A binder for this site on a Bacillaceae acylphosphatase faces mixed chemistry. A glycine-rich loop offers mostly bare backbone, positively charged arginines stand nearby, and aromatic and aliphatic side chains lie exposed around them. The problem is to cover the nonpolar surface while giving partners to the polar groups that lose their water.

Target sequence: MIRYEAIISGRVQGVGFRVFTQAQAVERSLTGWVKNEANGDVHLEVQGEEATVYRFLDRVKQAQFPAKVDSFQTTKLDTVENEKDFKIK

The starting design is a helical minibinder of 71 residues: SRIKRLISIAYALGAAMMSLIDAATGLEKLKKLLEEYKKTVKEFKEVAPPEMVEDFEMMQRKVEKYVKKNQ

The two are predicted to dock like this:
């Protein structure tokens, strides 16, 4: 089990990116959350099996038009207990 | 499912609208797409939690603002 934070910049708000991200996490049985930040970034945390988390992050980085990812910065975090879903905040 | 179908329709319409905006062309076509998009979002709000709908409402407002500015 690993946990990552990602800070994502580009055309990433108001283009269905959080719904896409949630779908990708649910499909892979990952937990966490995704939220829009006031500065226009998208901010997520994701937790699950290590290889699956890396595949998820790569898939989200490759989001299709009309989303456009310009920057994708990741940071490893400590895992959390009792997280059961992946929420849009 | 109905939610997945509505998401798919909203993505397709949103991409078509954004393409026209990026190209700065097709204002009349954009207005027609916007009307279909608004119907889709209204239906989506009936069946999906508000947090799932929010990005699509943001797209709607973005396009509405663009249309108002350019007509």

All structures and outcomes described here are computational predictions for the binding interface, and none is measured.

The binder meets the target with helices 1 and 3. Helix 1 runs from the target's V19 and F20 to its R11, F65 and P66, while helix 3 lies along the target loop from Q13 to G16 and the start of the helix that follows. Each mutant carries one or more swaps, made on the best design so far and compared with it.

## Mutant 1: M59G

Per the model, binding after M59G moves sharply downward. In the starting design, M59 on helix 3 rests against the target's V15, whereas the glycine mutant cannot be placed on the target with confidence. Glycine removes the whole side chain and also makes a helix more flexible, so lost packing and a less stable helix 3 are both plausible causes.

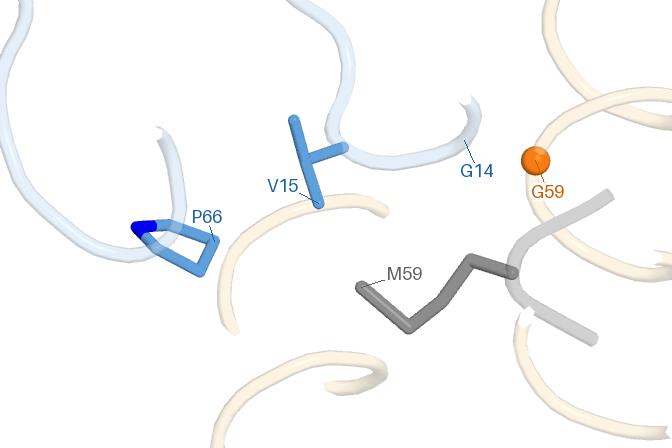
M59G is laid onto the earlier design's pose, with the old side chain in gray, the new residue in orange and the target's G14, V15 and P66 in blue. These views use one predicted model apiece and draw its polar contacts as dashes; the text follows the consensus of the predictions, so the two can differ.

## Mutant 2: K62M

As for K62M, the binder is predicted to end up binding worse. K62 on helix 3 only grazes the target's Q13 and G14, and methionine makes no lasting contact there. The two side chains are similar in length, which suggests that the charged amine is useful beside this polar stretch of loop.

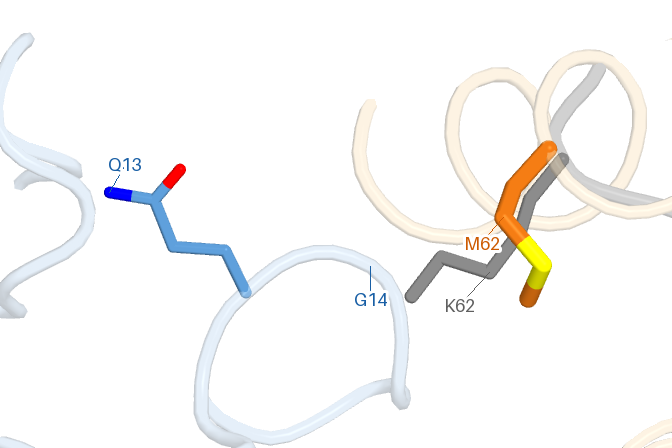
K62M is shown beside the target's Q13 and G14.

## Mutant 3: D55T

For the D55T mutant, computed affinity falls steeply. D55 on helix 3 sits against the target's G14 and G16, hydrogen-bonds to N36 and to the backbone of F17 and R18, and forms a salt bridge with R18. With threonine, no reliable bound arrangement emerges. Backbone NH groups at the start of a helix are natural partners for an anion, and a neutral hydroxyl probably cannot stand in for the carboxylate.

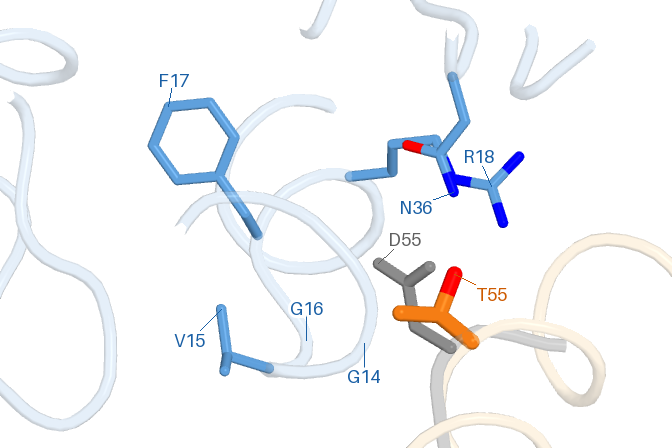
D55T is laid onto the earlier design's pose, among the target's G14 to R18 and N36.

## Mutant 4: Y11T and E51Y

The sequence containing Y11T and E51Y is expected to bind the target more loosely. Y11 on helix 1 lies against the target's G16 and hydrogen-bonds to the backbone of G16 and F20, and the shorter threonine keeps none of this. On helix 3, tyrosine at position 51 still meets the target's I88, as glutamate does, but the binder's F56 loses its contact with the target's V19. The cost cannot be assigned to either swap alone.

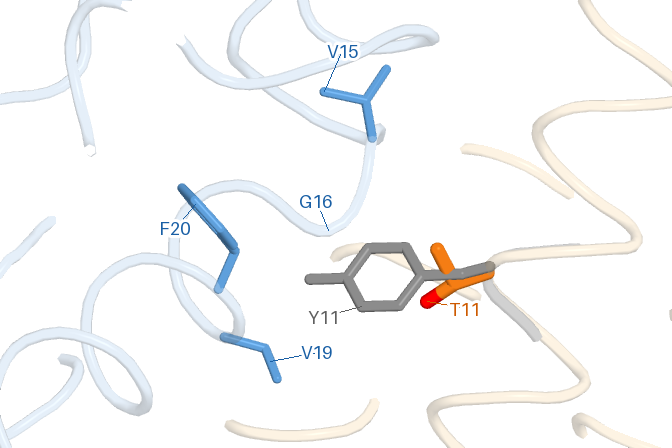
Y11T is shown with the target's V15, G16, V19 and F20.

## Mutant 5: D55K

Modelled binding after D55K drops far below that of the best design so far. The aspartate's network with the target's backbone, R18 and N36 gives way to a complex too uncertain to describe. Lysine brings a long, positive side chain to a site that already holds an arginine. Since neutral threonine also fares badly, the missing carboxylate is the likeliest common cause.

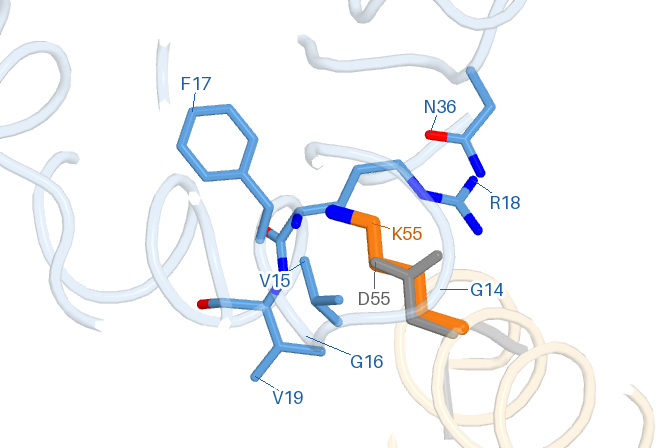
D55K is laid onto the earlier design's pose, among the target's G14 to V19 and N36.

## Mutant 6: I3E and S19R

With I3E and S19R, the binder ends up binding far worse in the prediction. Both positions are on helix 1, where I3 has no persistent target contact and S19 lies against the target's F65. The mutant has no dependable docked position. Each swap introduces a charge, but this pair alone does not reveal whether one of them or their combination is responsible.

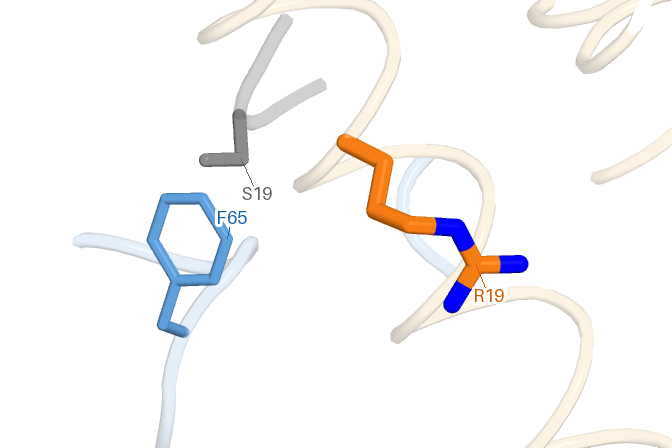
S19R is laid onto the earlier design's pose, next to the target's F65.

## Mutant 7: M18W

For the M18W mutant, predicted affinity rises. M18 on helix 1 fits against the target's R11, F65 and P66, and tryptophan keeps the same partners, while the binder's M59 gains contact with the target's G14. A broad, rigid indole probably covers this patch more fully than a flexible methionine, as aromatic rings pair well with arginine, phenylalanine and proline. M18W is carried forward.

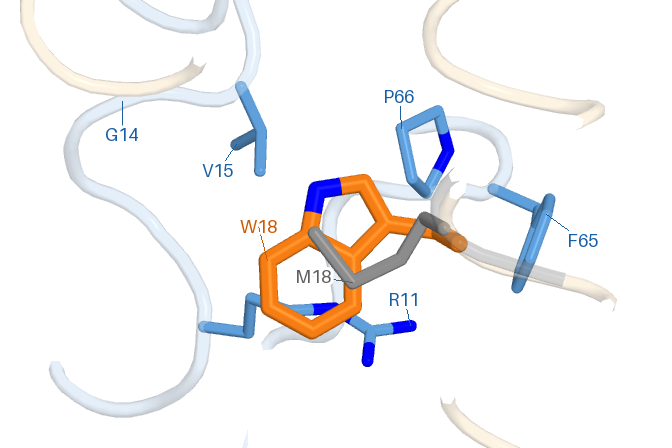
M18W is shown with the target's R11, G14, V15, F65 and P66.

## Mutant 8: M52R and K62E

The sequence containing M52R and K62E is predicted to bind much more loosely. In the best design so far, which now carries W18, M52 on helix 3 contacts the target's V19, and K62 hydrogen-bonds to the backbone of the target's Q13. After the swaps, the binder's placement is uncertain. Either could contribute, since arginine puts a charge against a nonpolar valine and glutamate cannot donate a hydrogen bond to a backbone carbonyl.

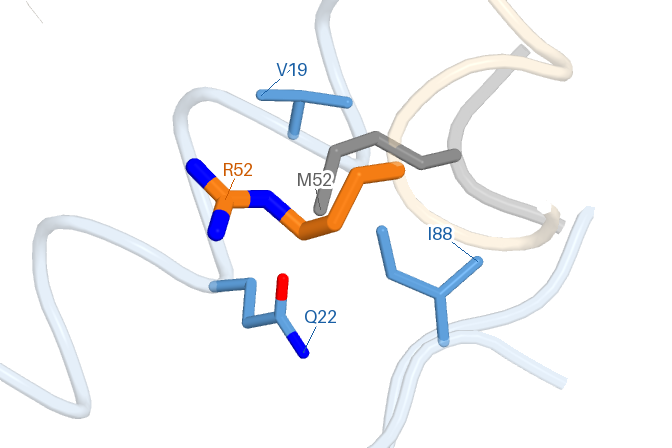
M52R is shown with the target's V19, Q22 and I88.

## Mutant 9: K62M

Per the model, binding after K62M, this time alongside W18, moves downward. The lysine's hydrogen bond to the backbone of the target's Q13 is replaced by a glancing contact with Q13 and G14. Methionine is thus disfavored in both backgrounds, consistent with a preference for a hydrogen-bond donor or a positive charge here.

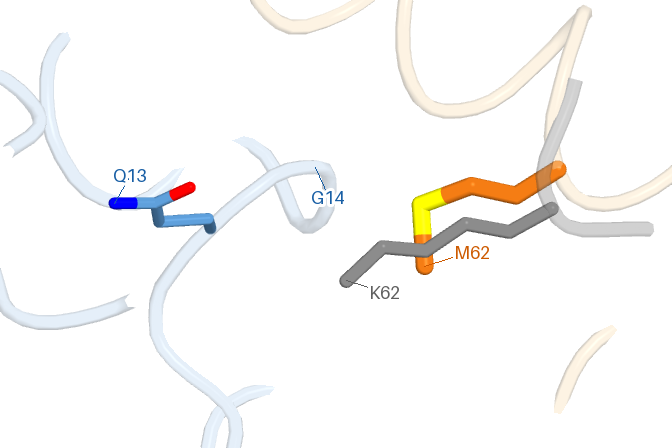
K62M is shown near the target's Q13 and G14.

## Mutant 10: D22E

As for D22E, the binder is computed to bind far worse. D22 on helix 1 forms a salt bridge with the target's R11. Glutamate keeps that bridge and adds contact with the target's F65, while the binder's M59 no longer presses on the target's G14. These modest changes do not explain so large a loss, although the extra methylene may be hard to accommodate.

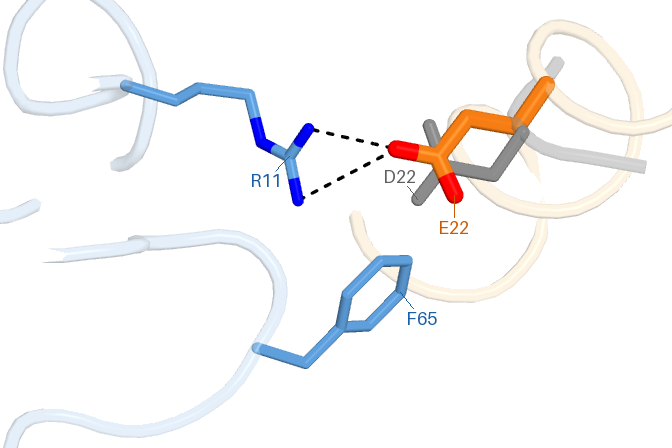
D22E is shown with the target's R11 and F65.

## Mutant 11: Y11M

For the Y11M mutant, predicted affinity stays about level. Methionine gives up the tyrosine's hydrogen bonds to the backbone of the target's G16 and F20 and only brushes V15 and G16. The binder's D55 also loses its packing against G16. Those hydrogen bonds therefore seem to bring little net benefit, perhaps because they merely replace bonds to water. Y11 is retained.

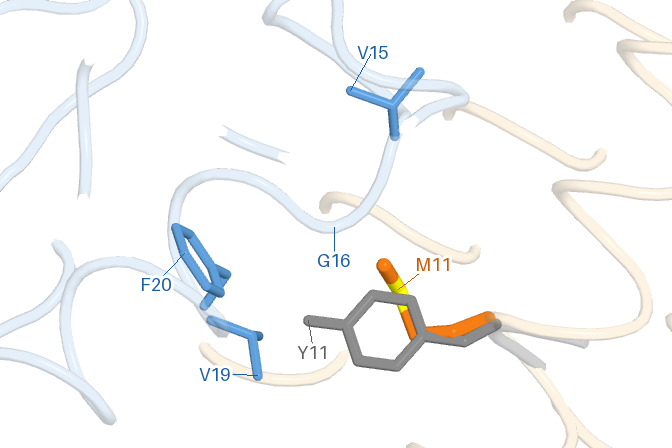
Y11M is shown with the target's V15, G16, V19 and F20.

## Mutant 12: I7M

The sequence containing I7M binds more loosely in the model. At this helix 1 position, isoleucine and methionine both lie against the target's V19, so the contacts offer no explanation. One possibility is that the more flexible methionine pays a higher price to settle into place.

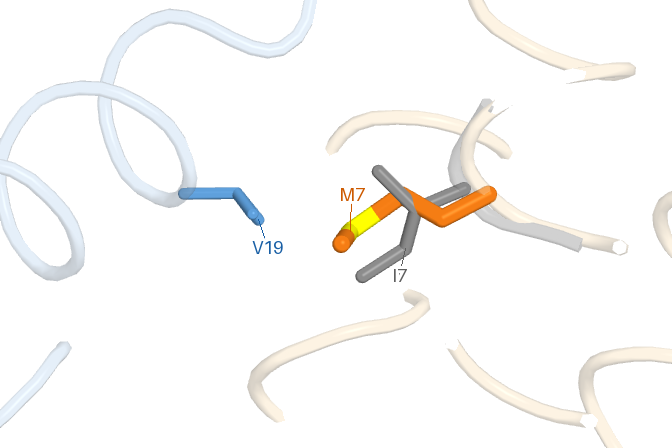
I7M is shown beside the target's V19.

## Mutant 13: M59Q and K65E

Computed binding after M59Q and K65E, both on helix 3, moves upward. M59 presses on the target's G14 and V15, whereas glutamine touches G14, V15 and P66 only lightly. Position 65 has no stable target contact before or after, so the contacts do not account for the gain. A polar amide may suit the exposed loop backbone, or the added negative charge may favor a site bearing arginines, but neither swap is tested alone. Both are carried forward with M18W.

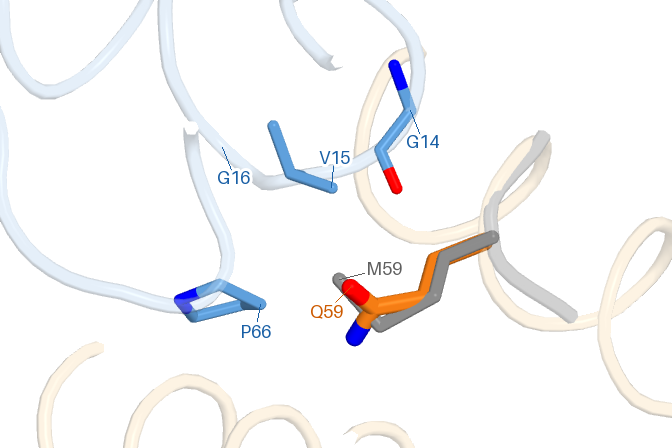
M59Q is shown with the target's G14, V15, G16 and P66.

## Mutant 14: S19R

With S19R alone, the binder is predicted to bind about as well as before. Arginine on helix 1 lies against the target's F65, as serine does, and the swap is not kept. This tolerance points toward I3E as the liability in mutant 6, though the background has changed and I3E is not isolated.

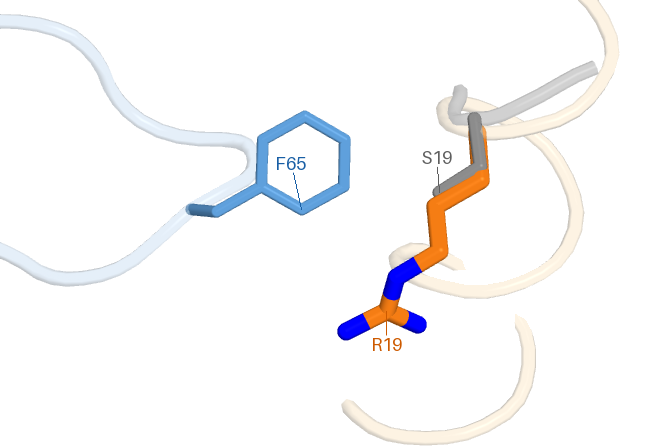
S19R is shown beside the target's F65.

## Mutant 15: S8A

For the S8A mutant, modelled affinity is essentially unchanged. Neither residue at this helix 1 position engages the target consistently, which fits a neutral exchange of small side chains. The binder's Q59 gains packing against the target's G14 without evident benefit, and S8 stays.

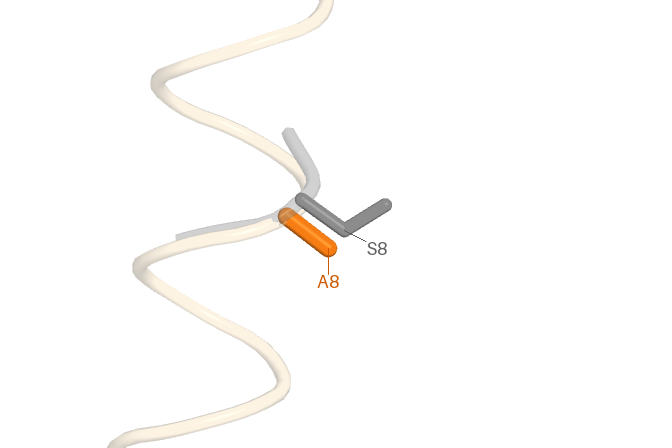
S8A is shown with no target residue close enough to be drawn.

## Mutant 16: F56W

The sequence containing F56W is expected to hold the target less tightly. F56 on helix 3 covers the target's G16 and V19, while tryptophan covers V15 and G16. The binder's D55 gains a hydrogen bond to the backbone of the target's G16, evidently without making up the difference. The larger ring may fit this space less well, at the expense of the V19 contact.

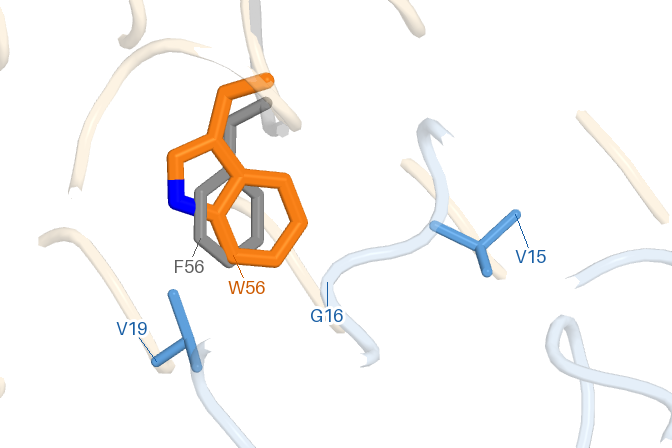
F56W is shown with the target's V15, G16 and V19.

## Mutant 17: E51W and M52N

Per the model, binding after E51W and M52N moves far downward. On helix 3, E51 meets the target's I88 and M52 its V19, and neither replacement maintains a target contact. The binder's Y11 also loses its hydrogen bonds to the target backbone at G16 and F20, and D55 its bond at F17. The spread of these losses suggests a shift of the whole binder, which cannot be traced to one swap.

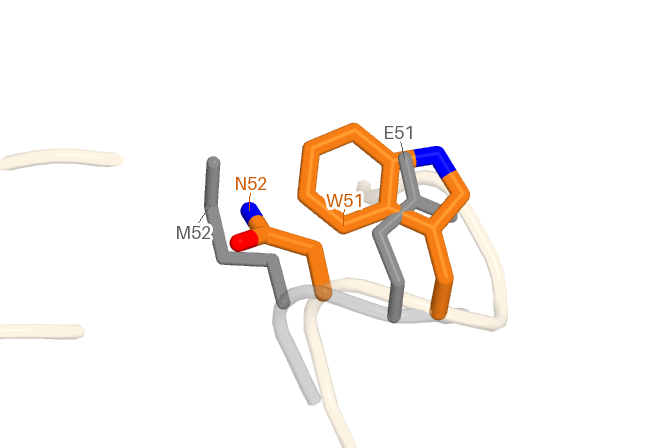
E51W and M52N are shown with the old binder laid onto the new pose and no target residue close enough to be drawn.

## The final design and what the target favors

The best design overall is mutant 13, which carries M18W, M59Q and K65E: SRIKRLISIAYALGAAMWSLIDAATGLEKLKKLLEEYKKTVKEFKEVAPPEMVEDFEMQQRKVEEYVKKNQ

It is predicted to bind far better than the starting design, and its interface is modelled with confidence.

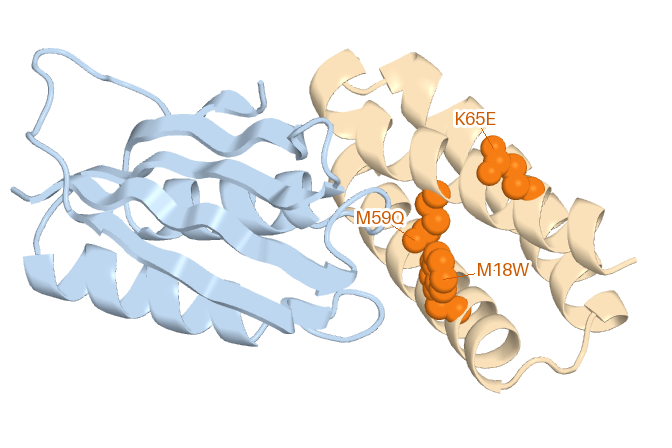
The whole final complex is shown with the target in pale blue, the binder in pale orange and the side chains that differ from the start as orange spheres.

On helix 3, the predictions favor an aspartate at binder position 55, where it engages the target's F17 and R18 backbone, the R18 charge and N36. Around it, they prefer phenylalanine to tryptophan at 56, and lysine to methionine at 62, near the target's Q13. Glutamine at 59 and glutamate at 65 are favored as a pair. Methionine at 52, against the target's V19, appears worth keeping, although it is only replaced alongside other swaps, as is E51. The binder's E54 and M58 also contact the target but are untested.

On helix 1, the predictions favor tryptophan at 18 against the target's R11, F65 and P66, a short aspartate at 22 paired with R11, and isoleucine over methionine at 7. There is more freedom at 8, 11 and 19, which accept alanine, methionine and arginine, respectively. The clearest things to avoid are removing the carboxylate at 55, placing glycine at 59 and lengthening the acid at 22, with more tentative evidence against a polar or charged residue at 52.